The target is non-specific lipid-transfer protein 2 from Arabidopsis thaliana: LMSCGTVNGNLAGCIAYLTRGAPLTQGCCNGVTNLKNMASTTPDRQQACRCLQSAAKAVGPGLNTARAAGLPSACKVNIPYKISASTNCNTVR

The starting binder is an antibody Fv: VH: QITLKESGPTLVKPTQTLTLTCTFSGFSLSTSGVGVSWIRQPPGKALEWLASILPLDIKLNNPSLKSRLTVTKDTSKNQVVLTMTNMDPVDTATYYCARMLFLRGGYLLMDVWGQGTLVTVSS VL: DIQMTQSPSSLSTSVGDRVTITCRASQGIKNYLAWYQQKPGKAPKLLIYAASSLQSGVASRFSGSGSGTDFTFTISSLQPEDVATYFCQQDLTFSATFGQGTKLEIK

This is the structural model for those sequences.
Amino acid sequence: LMSCGTVNGNLAGCIAYLTRGAPLTQGCCNGVTNLKNMASTTPDRQQACRCLQSAAKAVGPGLNTARAAGLPSACKVNIPYKISASTNCNTVR
Amino acid sequence: QITLKESGPTLVKPTQTLTLTCTFSGFSLSTSGVGVSWIRQPPGKALEWLASILPLDIKLNNPSLKSRLTVTKDTSKNQVVLTMTNMDPVDTATYYCARMLFLRGGYLLMDVWGQGTLVTVSS
Amino acid sequence: DIQMTQSPSSLSTSVGDRVTITCRASQGIKNYLAWYQQKPGKAPKLLIYAASSLQSGVASRFSGSGSGTDFTFTISSLQPEDVATYFCQQDLTFSATFGQGTKLEIK
Repeated sequence: LMSCGTVNGNLAGCIAYLTRGAPLTQGCCNGVTNLKNMASTTPDRQQACRCLQSAAKAVGPGLNTARAAGLPSACKVNIPYKISASTNCNTVR
Repeated sequence: QITLKESGPTLVKPTQTLTLTCTFSGFSLSTSGVGVSWIRQPPGKALEWLASILPLDIKLNNPSLKSRLTVTKDTSKNQVVLTMTNMDPVDTATYYCARMLFLRGGYLLMDVWGQGTLVTVSS
Repeated sequence: DIQMTQSPSSLSTSVGDRVTITCRASQGIKNYLAWYQQKPGKAPKLLIYAASSLQSGVASRFSGSGSGTDFTFTISSLQPEDVATYFCQQDLTFSATFGQGTKLEIK
């Protein structure tokens, strides 16, 4: 299955957008697209969700949670679940 | 008590590679919302950001220095290493490492700095 | 690339005086601005972040204000230990840039 290191690597280009007032970049959105494409099964999507929660905790209080939740939409990537620290990953289909 | 200390050579010849180590205590890179930055200050000039290690092992380099910079970490030793290739006399500066904090509202602070190490690039 | 321009380059004033230093960003940075104090031969010390928030352990005579492109740093009553160079820094992006500094002296 997908590793959290791989998830984090695809989100590296997003960290300025998610933690500061920086604009959204194409590099960030390319990473989001890669994550969607890699998460092709329910176990993959649940694992990606858990990795994203760990990432949110690691970033800590500097995370812009509204930007994190809205990131798929902002990148025009259809992801059927929220990216937030409070998401119950066991409910992700 | 949080401390950071830079170590490495103080004299480097042009074209050589500089390797500097930041050794810190009182915090860990596994701590939530914490990173380490490298900043330099040429004598009498403004500070210039070089590179950072952020949460999630995200590594960022100053675009103006591009591929000259590599930053790595050893969490078990509380160390961050900066490597800078193809040194030139204009790179003579005091080199600092500093702790970064990610705060609510998206603010990034360099709140504790090492004492700095002067690196002279000369034949 | 966001350039930070400080004014004045140097300032000489008396103990007890109010000191004002300004910093201008080349483009809007909201309130993502920090102020540092640097004494000769020492590392910078963070005084103010988010344009106006005082760092823990920093004396209340230091303050900051502004947003967007124009920022002001103030020492309400200059003390002898405040002789230093002061820098602003934008932190909107990880490509942080610093002002050239203002050298503060007591006459």

Residues are numbered sequentially along each chain, with binder residues marked VH or VL. The site combines two helical stretches of the target, N8 to R20 and A55 to V59, with the loop from G21 to P23. At the start, CDR-H2 covers a largely nonpolar patch around target A12, I15 and V59, CDR-H1 hydrogen-bonds to the backbone of target K57 to V59, and VL D91 forms a salt bridge with target R20.

All structures and binding outcomes here come from computation, not measurement. Each design is built on the parent, the best design so far, and compared with it.

The first design, VH S32I, L56V and R104D, gives a loss in predicted affinity. VH I32 trades a hydrogen bond to the target K57 backbone for packing on A58. The shorter VH V56 gains a backbone hydrogen bond to target N8 but no longer reaches V59, and VH D104 only grazes target P61, where arginine packed. Any of these losses could be responsible, and the parent stays.

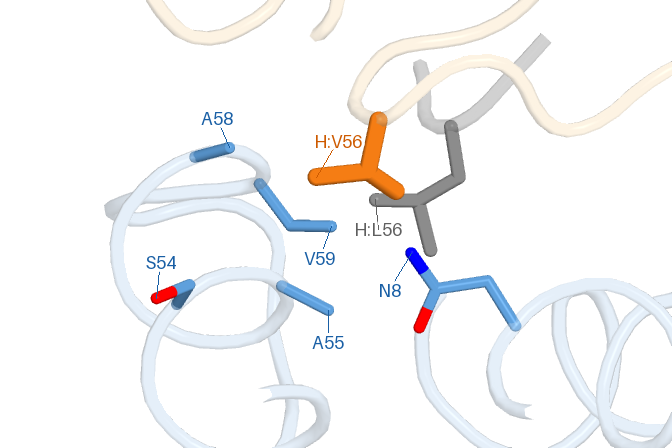
VH L56V beside target N8, A55 and V59, with the old side chain gray, the new one orange and target residues blue. In every panel, a dashed line is a polar contact in that particular model; the discussion ignores those that don't recur across predictions.

With VH I58L, predicted binding holds steady. Leucine rests on target A12 and I15 just as isoleucine does, suggesting that this nonpolar patch accepts either branching pattern. A tie does not replace the parent.

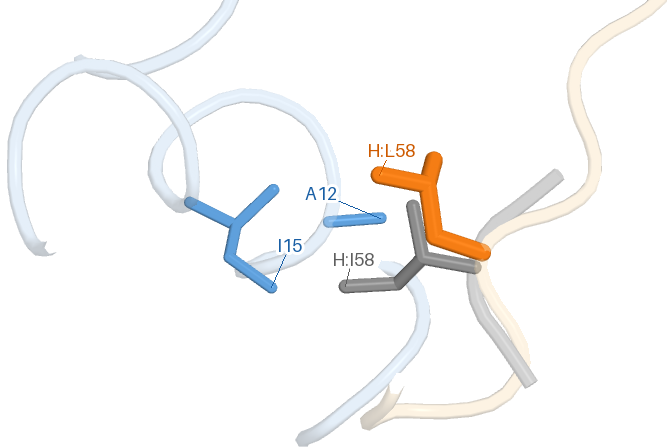
VH I58L beside target A12 and I15.

Set against the parent, a design with VH I58M and Y107S plus VL Y32D and S95P is far inferior in predicted binding. It cannot be placed reliably on the target, so its contacts are unknown. VL Y32D removes a ring that both packed on and hydrogen-bonded to target G21, a plausible cost, but the four mutations cannot be separated. None is kept.

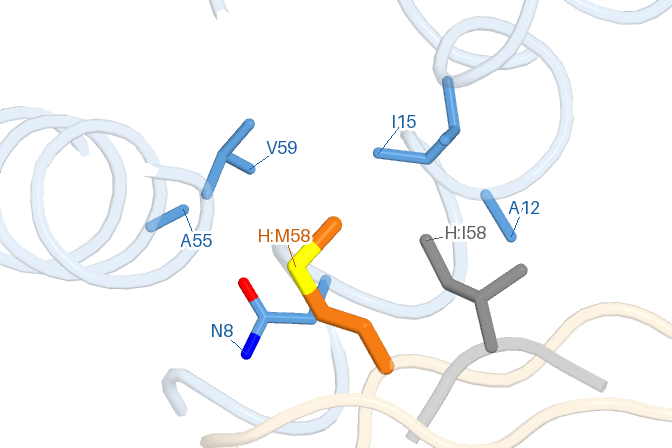
VH I58M with target N8, A12, I15, A55 and V59.

VH G33F, L56H and Y107Q versus the parent: a large predicted advantage to the parent. Again no dependable pose emerges. In the parent, VH G33 pairs its backbone with that of target A58 and V59, a close approach that phenylalanine might obstruct. Histidine at VH 56 also puts a polar ring where leucine met target A55 and V59. Both explanations are conjecture.

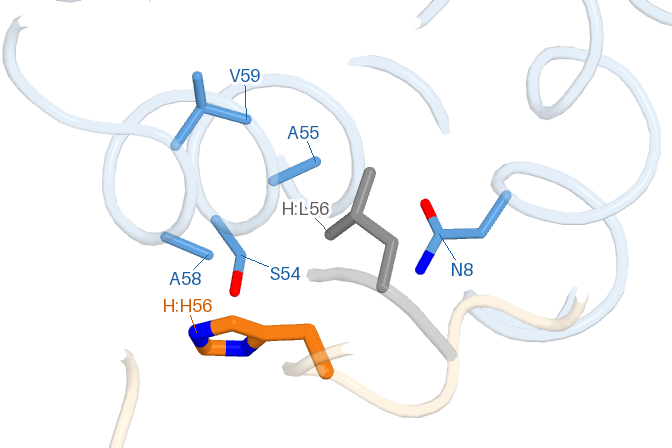
VH L56H with target N8, A55, A58 and V59.

For VH P55L and I58M with VL L92F, predicted affinity is diminished. VH L55 gains packing on target K57 and A58, but VH 58 leaves target A12 and I15 for A55, A58 and V59, and VH L56 loses target N8 and A55. VL F92 lies on target A22 and P23, giving up a backbone hydrogen bond to R20. The rearranged CDR-H2 contacts may cost more than they add, and the design is dropped.

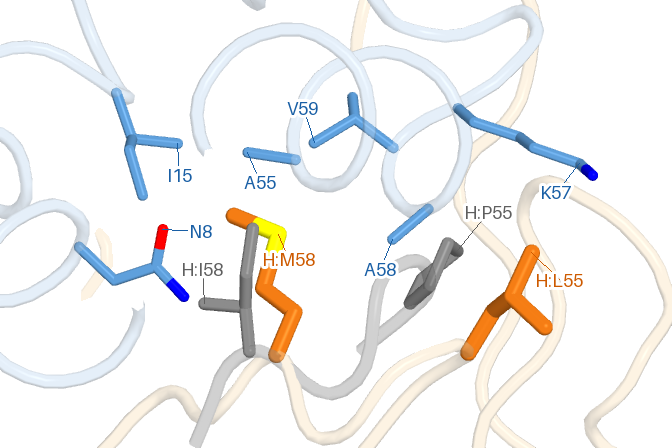
VH I58M and P55L near target I15, A55, K57 and A58, with the old binder laid onto the new pose.

The calculations indicate that VL F94Y is neutral toward complex formation. Tyrosine keeps the ring's contacts with target I15, A16 and R20 and adds hydrogen bonds to T19 and R20. New hydrogen bonds often only repay the cost of taking polar groups out of water, which may be the case here. The parent keeps phenylalanine.

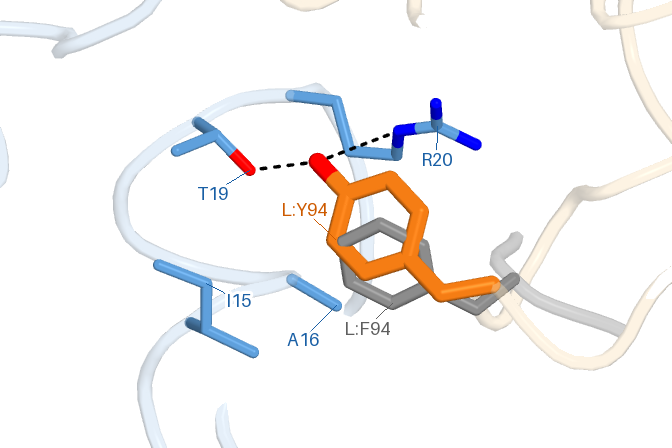
VL F94Y beside target I15, A16, T19 and R20.

Combining VH I58M and L109G with VL L92F gives a gain in predicted affinity. Flexible VH M58 keeps target A12 and I15 and also reaches N8. VL F92 loses its backbone hydrogen bond to target R20 but spreads across R20, G21 and A22. VH 109 has no lasting contact before or after.

The pose shifts: CDR-H1 releases its hydrogen bonds to target K57 through V59, while the VH L56 backbone bonds to target N8 and VH L60 settles on target A12. Two of these mutations fared badly alongside VH P55L, so context appears to matter. All three pass into the new parent.

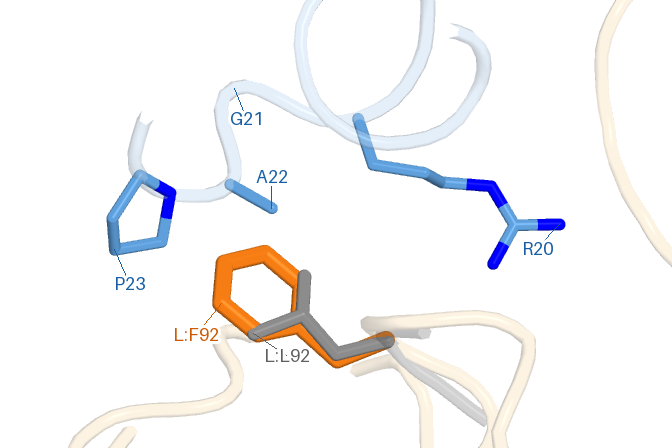
VL L92F near target R20 to P23, with the old binder laid onto the new pose.

With VH M58Y plus VL K30Y and F92D, predicted binding weakens sharply. VH Y58 loses target N8, VL Y30 loses lysine's hydrogen bond to the target R20 backbone, and VL D92 hardly reaches the surface that phenylalanine covered. A small, charged side chain is probably a poor substitute for that packing. CDR-H1 regains backbone bonds as the pose moves, but the parent stands.

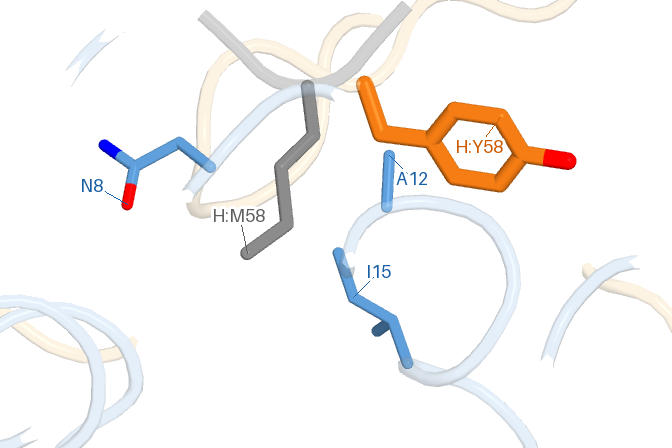
VH M58Y beside target N8, A12 and I15.

Compared with the parent, VH L54I, M58Y and R104S with VL D91E proves far inferior in modelled binding. Some packing grows, with VH I54 on target I15 and VH Y58 reaching target L11. However, VL E91 loses the salt bridge to target R20, and VH L56 its hydrogen bond to target N8. Glutamate has aspartate's charge, but its extra carbon may misplace that charge. These mutations are discarded.

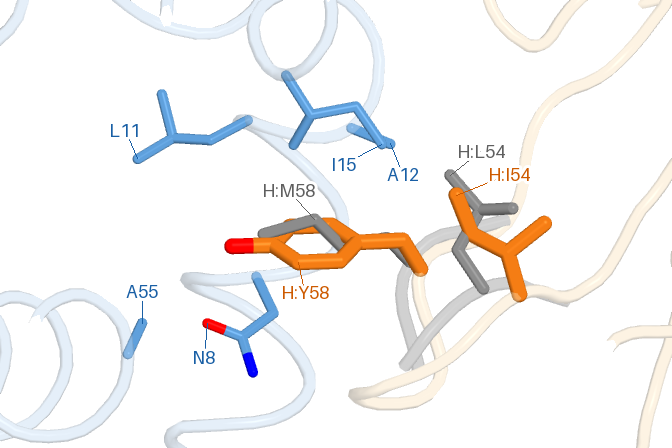
VH M58Y and L54I beside target N8, L11, A12 and I15.

VH P55L, M58I and G109L with VL F92L versus the parent: the computed advantage lies heavily with the parent. This design amounts to the starting sequence plus VH P55L. The new VH L55 meets target A58 as the pose shifts, while VH 58 leaves target A12 and I15 and VL 92 leaves target R20. Undoing the earlier gain probably explains part of the drop.

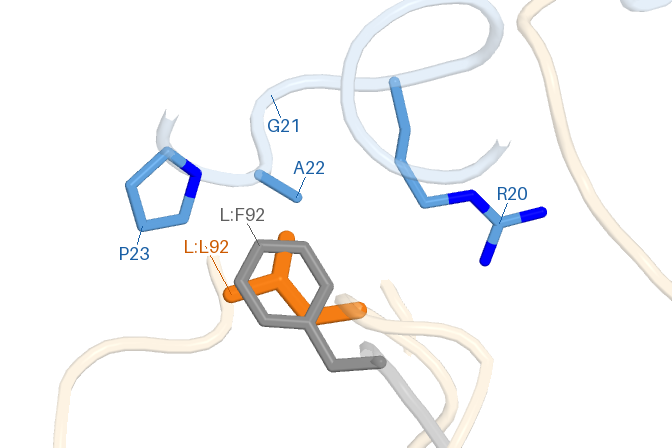
VL F92L beside target R20, G21, A22 and P23.

For VH L56F with VL K30Y, Y32D and A96G, predicted affinity is greatly diminished, and no trustworthy pose is found. In the parent, VH L56 fits against target N8, A55 and A58, while VL K30 and Y32 both engage target R20. Disturbing both sides of the site together may be too much. The parent is unchanged.

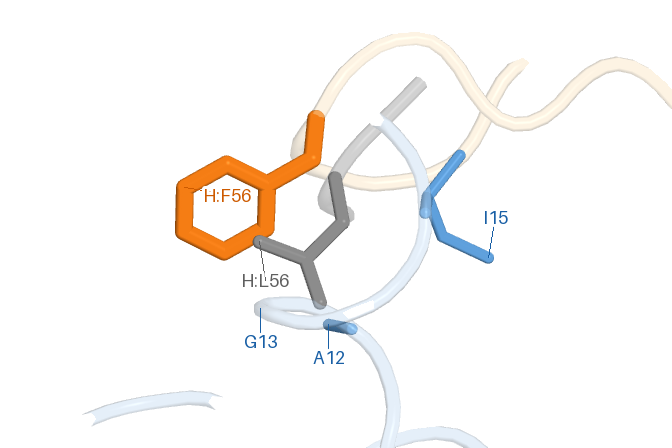
VH L56F near target A12, G13 and I15, with the old binder laid onto the new pose.

The calculations indicate that VH F102L favors complex formation. In this pose neither side chain has a persistent target contact, so the contacts do not explain the gain. The smaller residue might let CDR-H3 settle differently. This design becomes the parent.

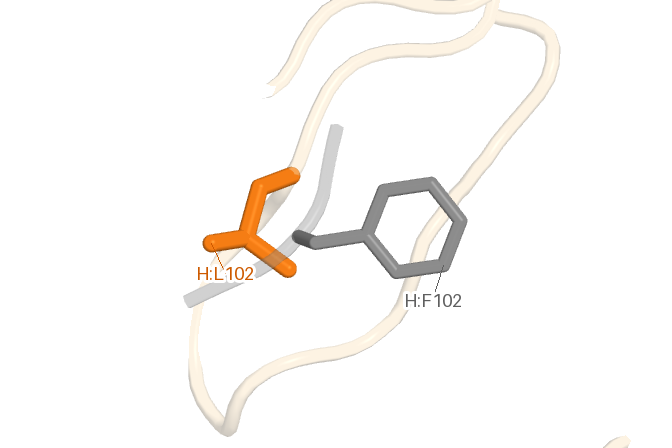
VH F102L, with no target residue close enough to be drawn.

VH L60M with VL F92Q, T93L and F94T gives a large loss in predicted affinity. VH M60 lets go of target A12, VL Q92 only brushes target R20, and VL T94 loses the ring's hold on target I15, A16 and R20. VL L93 picks up target A16 and R20 in the shifted pose, apparently too little to replace so much nonpolar packing. Nothing is carried forward.

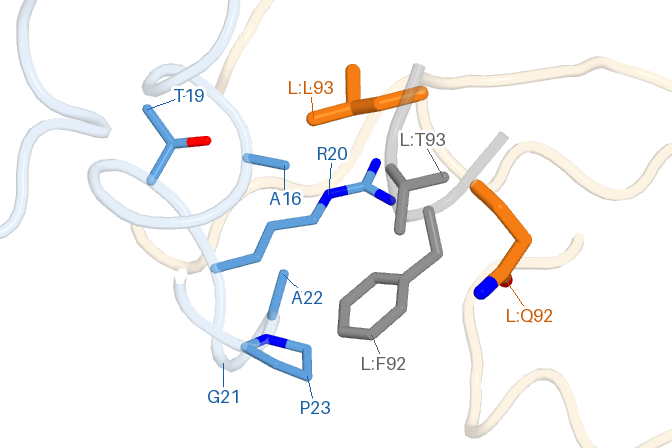
VL F92Q and T93L beside target A16, R20, G21 and A22.

With VH M58N, predicted binding weakens. Asparagine stays on target A12 and I15 and even hydrogen-bonds to the A12 backbone, but it loses N8. The pose shifts, and VH L60 comes off target A12. As a lone mutation, this suggests that methionine's nonpolar reach is worth more here than an added polar bond, and methionine stays.

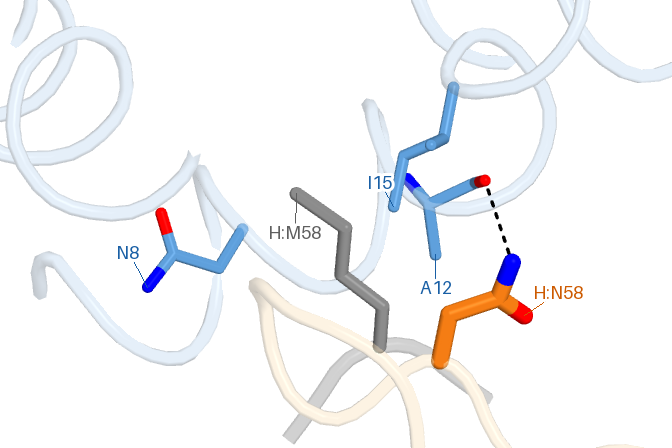
VH M58N beside target N8, A12 and I15.

Set against the parent, VL F92L is indistinguishable in predicted binding. Leucine still covers target R20 and A22, though it misses G21 and VL K30 loses its hydrogen bond. The position seems to accept a sizeable nonpolar side chain with or without a ring. The parent retains VL F92.

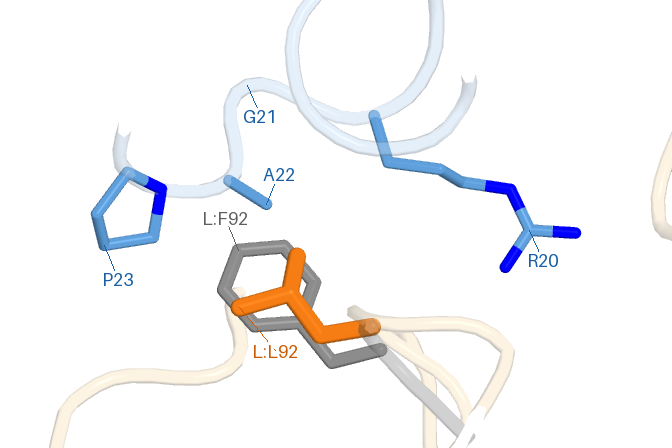
VL F92L with target R20 to P23.

VH M58Y with VL Q27Y, T93V and F94W versus the parent: predicted advantage to the parent. VH Y58 loses target N8 as the pose moves. VL W94 hydrogen-bonds to target T19 but leaves I15 and A16, while VL V93 takes up target A16 and VL Y27 makes no lasting contact. The bulkier rings at VH 58 and VL 94 may fit poorly, though this design isolates neither.

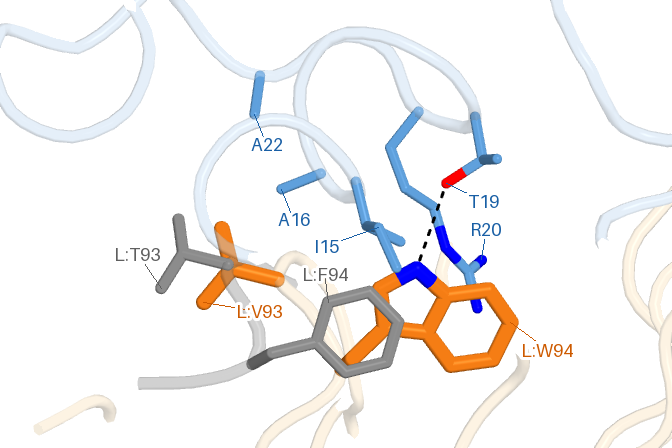
VL F94W and T93V beside target I15, A16, T19 and R20.

For VH G35I and R104Y with VL T93D and A96G, predicted affinity improves over the parent. Where arginine had no stable partner, VH Y104 lies against target I15, T19 and V59, bridging the two helical stretches. Its backbone also hydrogen-bonds to target R20, as do those of VH L103 and G106.

An aromatic ring suits this mostly nonpolar surface, and removing a positive charge may ease the loop's approach to target R20. The other mutations make little or no contact, but could help by shaping the loops, so credit belongs to the set. All four enter the new parent.

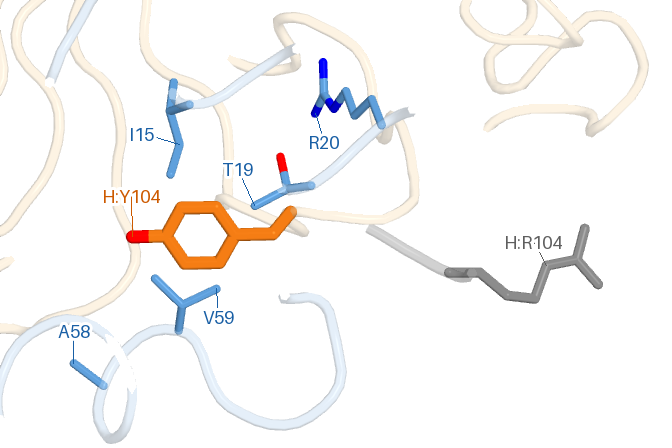
VH R104Y near target I15, T19, R20 and V59, with the old binder laid onto the new pose.

The calculations indicate that VH P55L with VL S53N, D93T and S95P strongly disfavors complex formation. VH L55 gains target V59, but VH M58 and Y104 both lose target I15, and VH L103 loses its bond to target R20. The mutated VL residues have little or no contact. Since proline restricts the backbone, removing one from CDR-H2 and adding one to CDR-L3 may distort either loop. The parent stays.

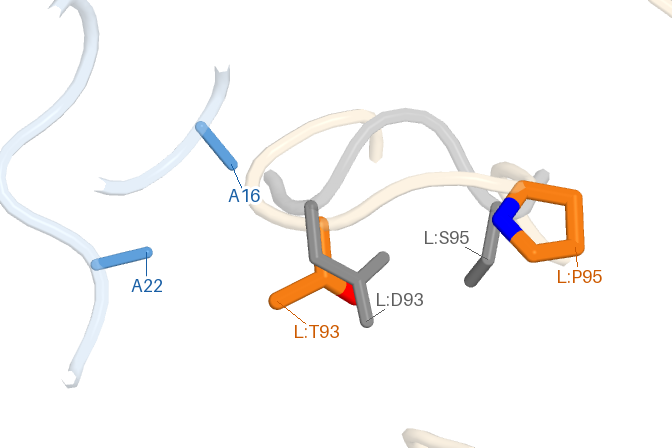
VL D93T and S95P with target A16 and A22.

VL F94W alone gives a loss in predicted affinity. Tryptophan meets target I15, A16 and R20 just as phenylalanine does, so the contacts offer no explanation. The larger ring may simply fit less comfortably, and phenylalanine is kept.

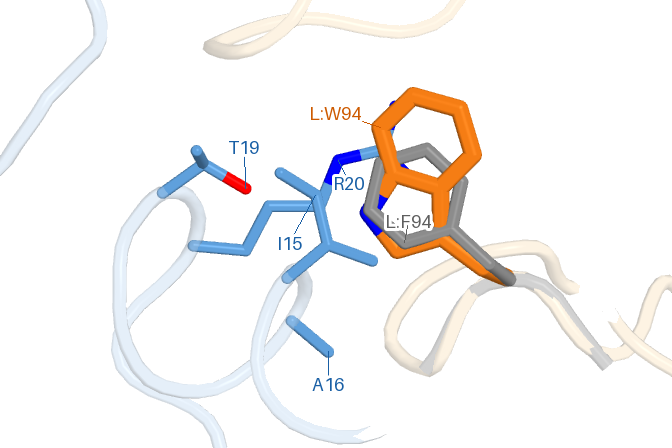
VL F94W beside target I15, A16, T19 and R20.

The best design overall carries VH G35I, I58M, F102L, R104Y and L109G with VL L92F, T93D and A96G. It is predicted to bind far better than the starting Fv, and its interface is modelled with confidence.

Its sequence is: VH: QITLKESGPTLVKPTQTLTLTCTFSGFSLSTSGVIVSWIRQPPGKALEWLASILPLDMKLNNPSLKSRLTVTKDTSKNQVVLTMTNMDPVDTATYYCARMLLLYGGYLGMDVWGQGTLVTVSS VL: DIQMTQSPSSLSTSVGDRVTITCRASQGIKNYLAWYQQKPGKAPKLLIYAASSLQSGVASRFSGSGSGTDFTFTISSLQPEDVATYFCQQDFDFSGTFGQGTKLEIK

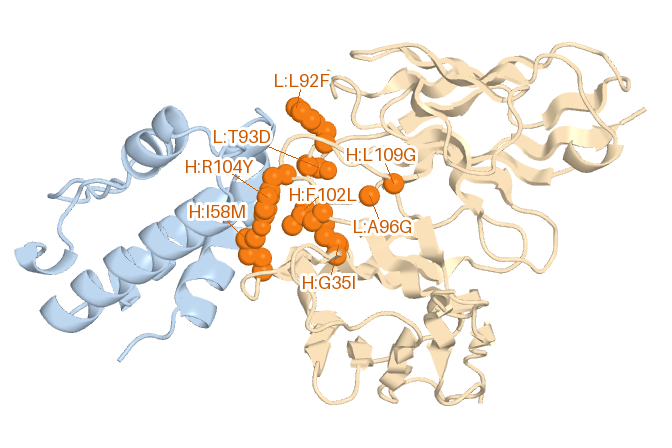
The final complex, with the target pale blue, the binder pale orange and side chains that differ from the start as orange spheres.

The predictions favor a binder that surrounds target R20 and covers the nonpolar surface around target I15. Around the arginine, that means aspartate at VL 91 for the salt bridge, backbone hydrogen bonds from VH 103, 104 and 106, and support from VL K30 and Y32. VL 92 does about equally well with phenylalanine or leucine, and VL 94 with phenylalanine or tyrosine.

Across the helices, the favored arrangement has leucines at VH 56 and 60, long and flexible methionine at VH 58, and tyrosine at VH 104. Positions without direct contact count too, as leucine at VH 102 shows.

The predictions argue against asparagine at VH 58 and tryptophan at VL 94. VH P55L, tyrosine at VH 58, VL Y32D, VL S95P and polar residues at VL 92 appear only in losing designs, though always with other mutations. Extra hydrogen bonds are no guarantee of better predicted binding: shifted poses that recover the CDR-H1 bonds while lifting VH L60 off target A12 consistently fare worse.